# Binding a Strand Edge and Greasy Loops on HypA

An exposed β-strand edge offers hydrogen bonds that water already satisfies, so a binder must replace them in good geometry and bury nonpolar surface as well. The bacterial hydrogenase maturation factor HypA posed this problem at a site made of its C-terminal strand, a neighboring helix and several loops bearing leucines.

Target sequence: MSLAMNIVELVSAKAQDAGGQRVTSVELEAGTLSGVMVEALVFCFEAAARNTLAEGARLEVREVEGCGRCQGCGHSFALDSLLAQCPQCGGYGVETLQGRELKVVSLTVDE

Starting minibinder, 76 residues: SNKRIPVEGDPFSEDAARGVELAKKALAGTEEEQRYYISKIESPEVMRFLLRQLRKIPQSENVRKVMRLLEEALNN

Predicted starting complex, target first:
């Protein structure tokens, strides 16, 4: 099941519970380490939202930059992959401090 | 007159997070451990996600071995 379809299902259910009004926008927080290609997601969201309460809604994505800390040596560094090797000690035991976020923060409905 | 509704919930967090932890163990492990941990990843979507993550890091022997295991799993 695609991410776009899961987002549409979540926000449509929330809008239905809140009175069944149309969704006009969706706020998504996405970390740069989530693997989300933002432009592709926005495009797929438009298609997935057809014939739902979210049809025509704008998907607004806020990005969170990746950051990690090596568990072996304590070095903190910017991450562009969840599987990054520590540049200082070569270990793969890198704790991701942020950048994995992938969540719907809110939606706006038309009243 | 728009109304903002707060939402709780994360549409995709658990499968990808577990896949990342399994991949880390495989990258640090022996060939036998690599096969074991990669075999625990069942979702093709998670496998494709992990391959994208692996292409972003230096292509060491262990990285190439883990990528090959994921690619083989996707073809079966």
């Amino acid at each position: 099941m695609s991410l776009a379809m899961n987002i549409v299902e979540l926000v449509s259910a929330k809008a239905q519970d809140a009175g069944g009004q149309r969704v006009t926008s969706v706020e998504l927080e996405a970390g740069t380490l989530s693997g989300v290609m933002v432009e592709a997601l926005v495009f797929c969201f438009e298609a997935a939202a057809r014939n739902t309460l979210a049809e025509g809604a704008r998907l607004e994505v806020r990005e969170v930059e990746g950051c990690g800390r090596c568990q072996g040596c304590g070095h903190s560094f910017a991450l562009d992959s969840l599987l990054a090797q520590c540049p200082q000690c070569g270990g793969y035991g890198v704790e991701t401090l942020q950048g994995r976020e992938l969540k719907v923060v809110s939606l706006t409905v038309d009243e | 007159s728009n109304k903002r509704i707060p939402v709780e919930g994360d549409p995709f967090s658990e499968d990808a997070a577990r896949g990342v932890e399994l991949a880390k163990k495989a990258l640090a492990g022996t060939e036998e451990e690599q096969r074991y941990y990669i075999s625990k990843i069942e979702s093709p979507e998670v496998m494709r996600f992990l391959l994208r993550q692996l292409r972003k890091i230096p292509q060491s022997e262990n990285v190439r071995k883990v990528m090959r295991l994921l690619e083989e799993a996707l073809n079966n």

All structures and outcomes here were predicted by a model, not observed in experiments.

In the starting design, the binder's first strand paired with the target's C-terminal strand, while its first and third helices gathered around target Leu82 and Leu83. Each variant was made from the incumbent, the best design up to that point.

## The first strand and the helical face

The variant R4L+V7P+L27F was less likely to bind than the starting design, by the model. Binder Arg4 had formed a salt bridge with target Glu27, Val7 a backbone hydrogen bond with target Val105, and Leu27 a contact with target Tyr92. The variant could not be placed reliably, so its contacts were unknown. Leucine lacks a charge and proline an amide hydrogen, and either loss may have hurt.

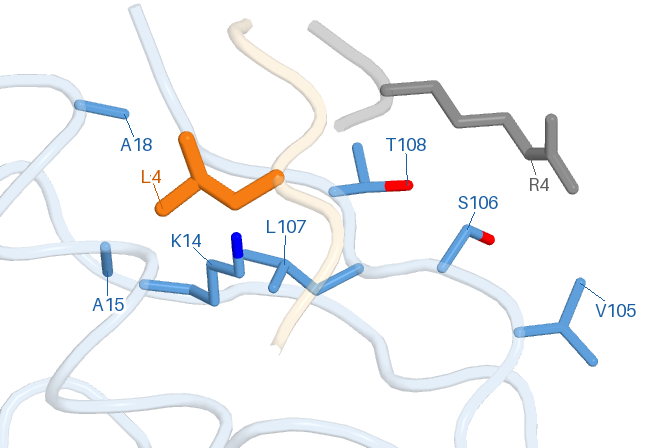
R4L, overlaid on the earlier pose near target Val105 to Thr108, with the old side chain gray, the new one orange and target residues blue. Each close-up shows one of several predicted models, with close polar atoms joined by dashes; the text counts only contacts that most of the models share.

E45S alone also lowered the modelled likelihood of binding. Binder Glu45, in the third helix, had made no steady contact with the target, and the variant had no dependable placement. The contacts did not explain this result.

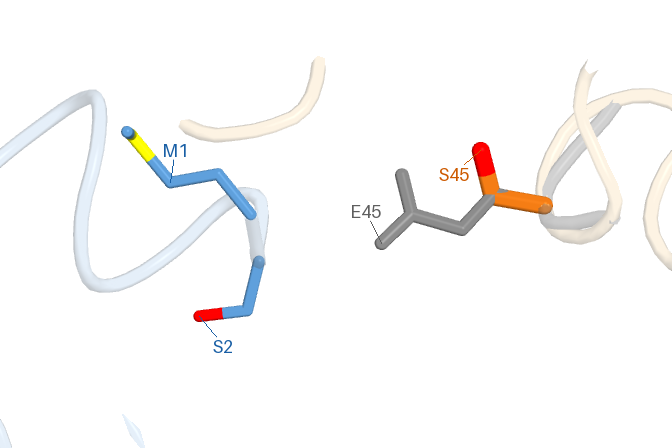
E45S, overlaid on the earlier pose near target Met1 and Ser2.

With L27I+L54I, the model judged binding less likely. Binder Leu27 had rested against target Tyr92 and Leu54 against target Leu83, but the new arrangement was uncertain. Isoleucine branches close to the backbone and suits helices less well than leucine, which may have mattered at either position.

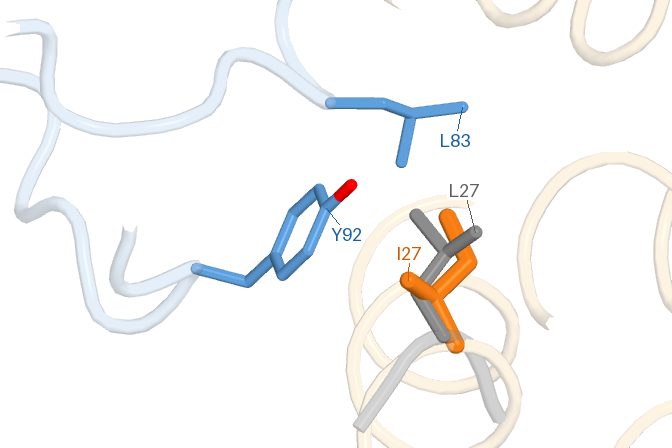
L27I beside target Leu83 and Tyr92.

K3I+L27I reduced the predicted chance of binding too. Binder Lys3 had paired through its backbone with target Val109 and lain against target Glu111. No trustworthy complex emerged. L27I was a suspect shared with the previous variant, but it was never tested alone.

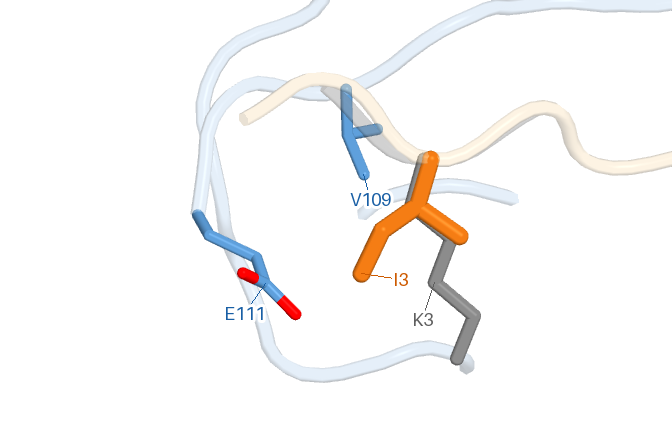
K3I beside target Val109 and Glu111.

The model rated L27Y+L54F+K56A less likely to bind. Aromatic rings replaced the binder leucines facing target Tyr92 and Leu83, and alanine removed the lysine that had hydrogen-bonded to the backbone of target Asp80. Crowding or the missing bond could have been responsible, but the variant's position was too uncertain to tell.

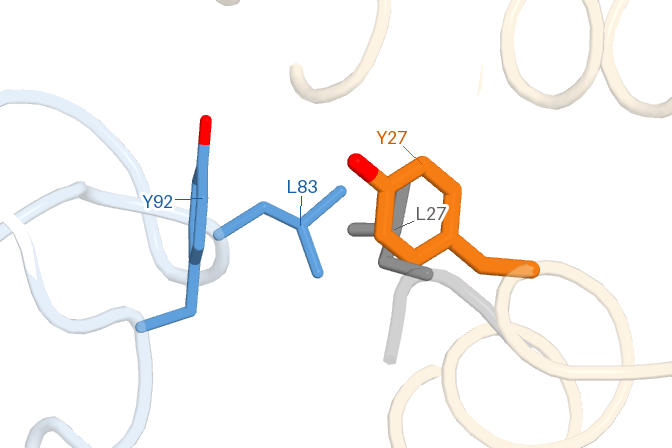
L27Y beside target Leu83 and Tyr92.

S60F left the predicted likelihood of binding about the same. Binder Ser60, in a loop, had grazed target Tyr92, and phenylalanine only brushed that residue and target Gln85, apparently burying little. Elsewhere, binder Asn62 gained a hydrogen bond to target Tyr92, while Gln53 lost one to target Ser81.

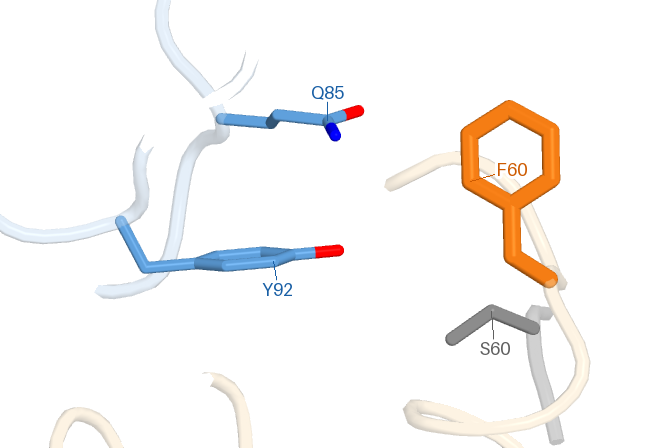
S60F near target Gln85 and Tyr92.

For I5V+K24R+L50K, binding was less likely by the model. Binder Ile5 had lain against target Leu107 and Val109, Lys24 had bonded to the backbone of target Val94, and Leu50 had just reached target Leu83. Trimming the strand's nonpolar surface or putting a charge near a leucine could have been costly, though no reliable structure showed this. The starting design remained the incumbent.

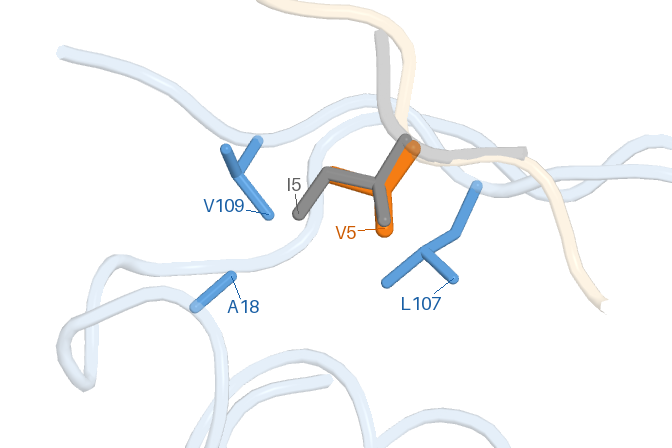
I5V among target Ala18, Leu107 and Val109.

## The rim of the loop patch

A16K+R52M was more likely to bind, by the model, and became the incumbent. In the binder's third helix, Arg52 had only skimmed target Gly35, whereas methionine settled against it. Position 16 made no steady contact before or after, and binder Gln53 and Lys56 lost contacts with target Ser81. A flexible nonpolar chain plausibly suited the backbone exposed at a glycine, but neither swap was isolated.

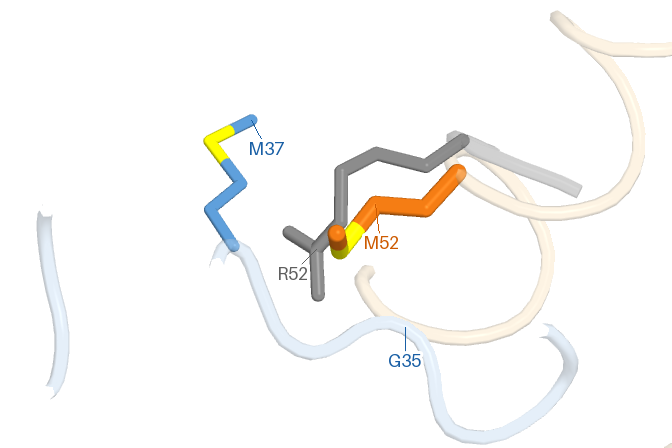
R52M near target Gly35 and Met37.

Adding I57M made predicted binding less likely, and the swap was dropped. Binder Ile57, in a loop, had touched target Leu83 and Ala84. Methionine kept both and reached target Tyr92, while binder Pro11 lost its contact with target Leu102. The longer reach may not have repaid the cost of ordering a more flexible chain.

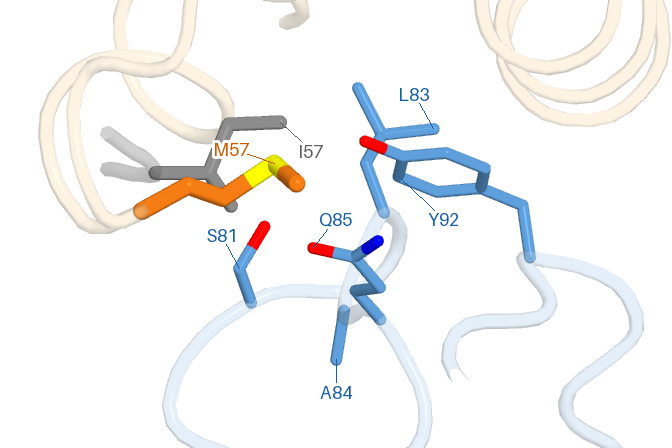
I57M beside target Leu83, Ala84 and Tyr92.

## Where the target's helix meets its strand

P6I+V7I+K24Y was far less likely to bind in the model's estimate. Binder Pro6 had hardly met the target, but Val7 had nestled among target Leu10, Lys14, Val104, Ser106 and Leu107 while pairing with Val105. The variant had no credible placement. Isoleucine may have overfilled the valine's niche, or tyrosine may have forfeited the bond from binder Lys24 to target Val94.

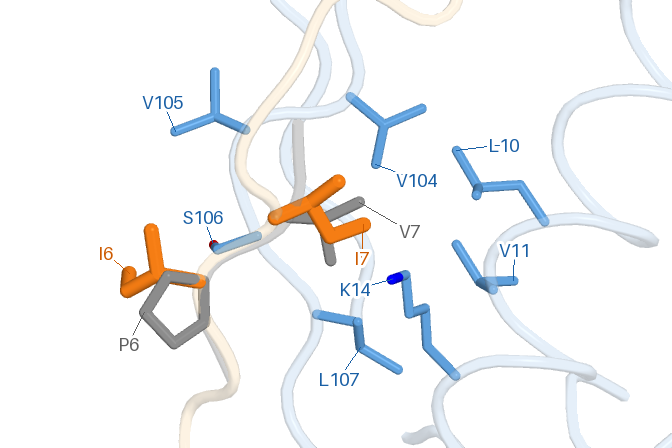
V7I and P6I near target Leu10, Lys14 and Val104 to Leu107.

P11F made binding far more likely, by the model, and was carried forward. In its binder loop, Pro11 had contacted target Leu3 and Leu102. Phenylalanine kept these, extended to Asn6, Ile7 and Leu10 of the target helix, and formed a backbone hydrogen bond with target Leu102. Binder Phe12 also met target Ser34, while Val7 lost touch with target Leu107. The swap probably helped both by covering nonpolar surface with a large ring and by freeing the backbone from proline's constraints.

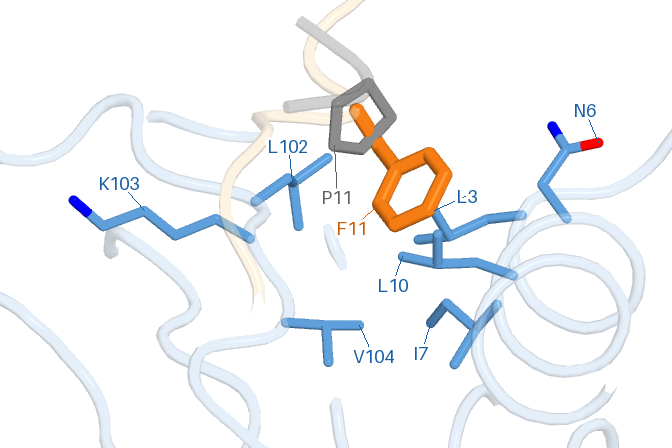
P11F among target Leu3, Asn6, Ile7, Leu10 and Leu102.

## The paired strands and the neighboring loops

G9K+Q53H+K65S raised the modelled likelihood of binding and became the incumbent. Binder Gly9 had made only glancing contacts, whereas Lys9 lay against target Leu10 and paired with the backbone of target Val104. Binder Glu8 gained a salt bridge to target Lys103 and backbone bonds to target Val104 and Val105. Binder His53 kept glutamine's hydrogen bonds and added close contact with target Leu33 and Ser81, while position 65 stayed out of the interface. Replacing a flexible glycine may have steadied the binder's second strand, though the credit could not be divided.

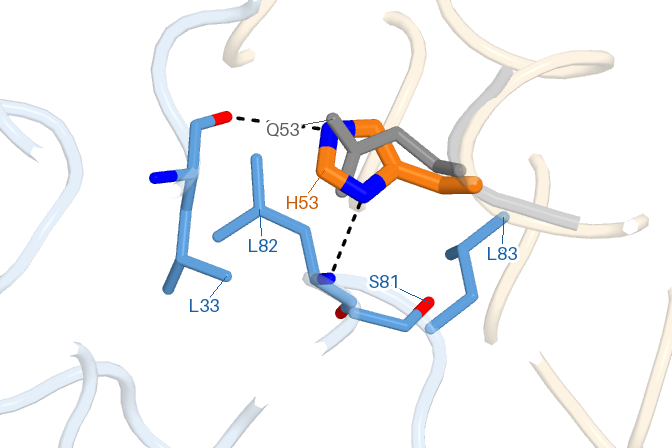
Q53H among target Leu33, Ser81, Leu82 and Leu83.

With E8W+F11V, the predicted chance of binding fell steeply. Both binder positions kept their backbone bonds, but Trp8 lost the salt bridge to target Lys103, and Val11 touched target Leu3 and Leu102 without reaching Asn6, Ile7 or Leu10. Binder Asp10 also lost its contacts with target Leu102 and Lys103. Backbone pairing thus seemed insufficient without suitable side chains, although either swap could have dominated.

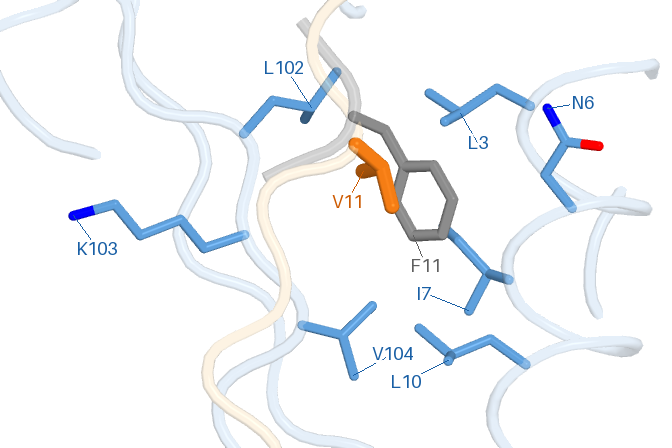
F11V among target Leu3, Asn6, Ile7, Leu10 and Leu102.

N2H+K9Y+H53Q was about as likely to bind as the incumbent, by the model, and was not kept. Binder His2 added target Thr24 to the existing contact with Thr108, Tyr9 reproduced lysine's contacts, and Gln53 retained the hydrogen bonds with less packing. This suggested that neither lysine at 9 nor histidine at 53 was essential, unless the swaps offset one another.

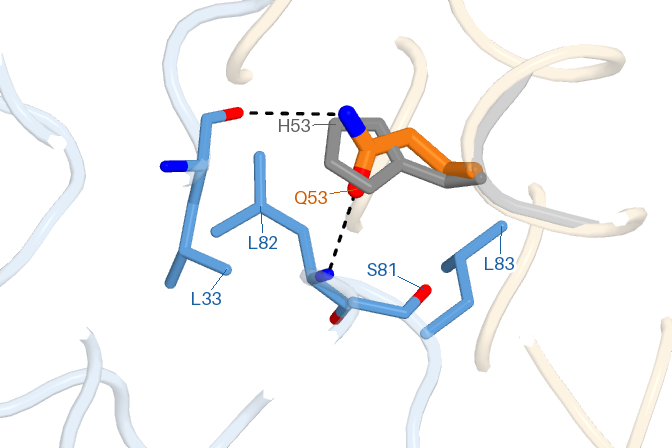
H53Q among target Leu33, Ser81, Leu82 and Leu83.

K3R+V20I left the modelled likelihood of binding essentially unchanged, so the incumbent stood. Binder Arg3 added a salt bridge with target Glu111 and a hydrogen bond to the backbone of target Ala18, while Ile20 reached target Leu83 as well as Leu82. Polar contacts near a chain end compete with water, which may explain why they added so little.

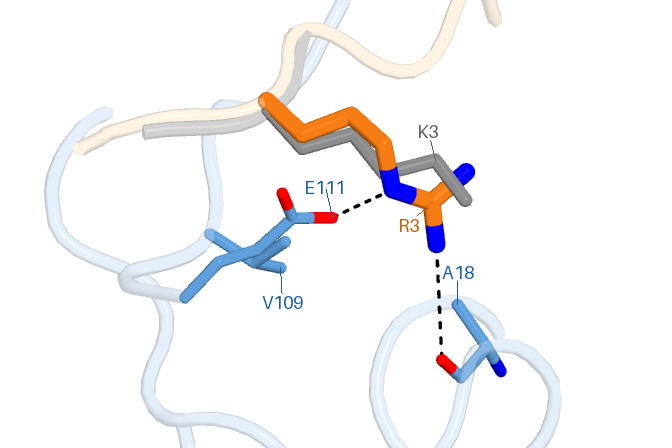
K3R near target Ala18, Val109 and Glu111.

The model found D10L less likely to bind. Binder Asp10, in the second strand, had hydrogen-bonded to the backbone of target Leu102. Leucine stayed against target Lys103 but lost that bond, and binder Phe12 parted from target Arg100. Added packing elsewhere, including binder Phe11 against target Leu102, did not compensate, suggesting that this position favored a polar side chain.

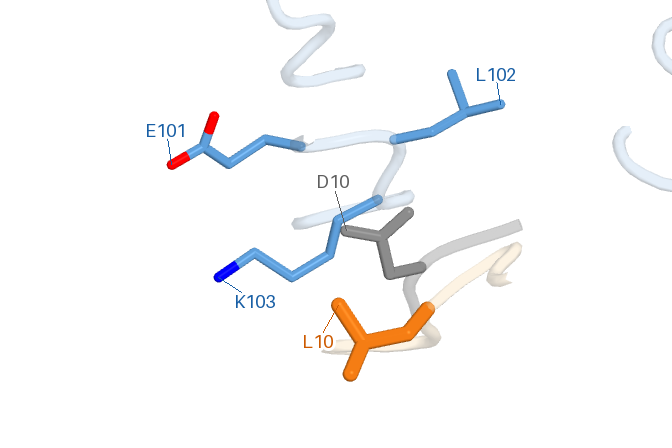
D10L beside target Glu101, Leu102 and Lys103.

## The whole interface

The best design carried G9K+P11F+A16K+R52M+Q53H+K65S and, by the model, was far more likely to bind than the starting design.

Final sequence: SNKRIPVEKDFFSEDKARGVELAKKALAGTEEEQRYYISKIESPEVMRFLLMHLRKIPQSENVRSVMRLLEEALNN

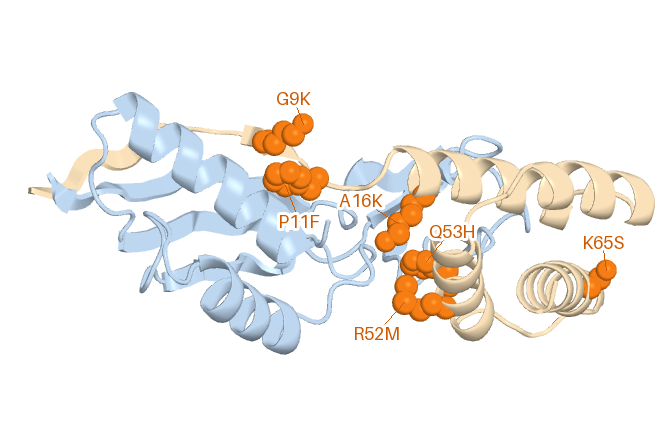
The final complex, with the target pale blue, the binder pale orange and side chains that differ from the start as orange spheres.

The predictions favored a binder that paired along the target strand from Leu102 to Glu111 and set a large aromatic side chain at binder position 11 against the target helix. That phenylalanine had the clearest support, and a hydrogen-bonding aspartate at binder position 10 was also preferred to leucine. Evidence from combined swaps pointed to valine at 7, a residue other than glycine at 9, and complementary charges, with binder Glu8 facing target Lys103 and binder Arg4 facing target Glu27.

Around target Leu82 and Leu83, the favored binder kept leucines at 27 and 54, isoleucine at 57, and a hydrogen-bonding histidine or glutamine at 53, with Met52 against target Gly35. The predictions disfavored serine at binder position 45 and methionine at 57, along with combinations that put proline at 7, shrank the side chain at 11, or replaced those helical leucines with β-branched or aromatic residues.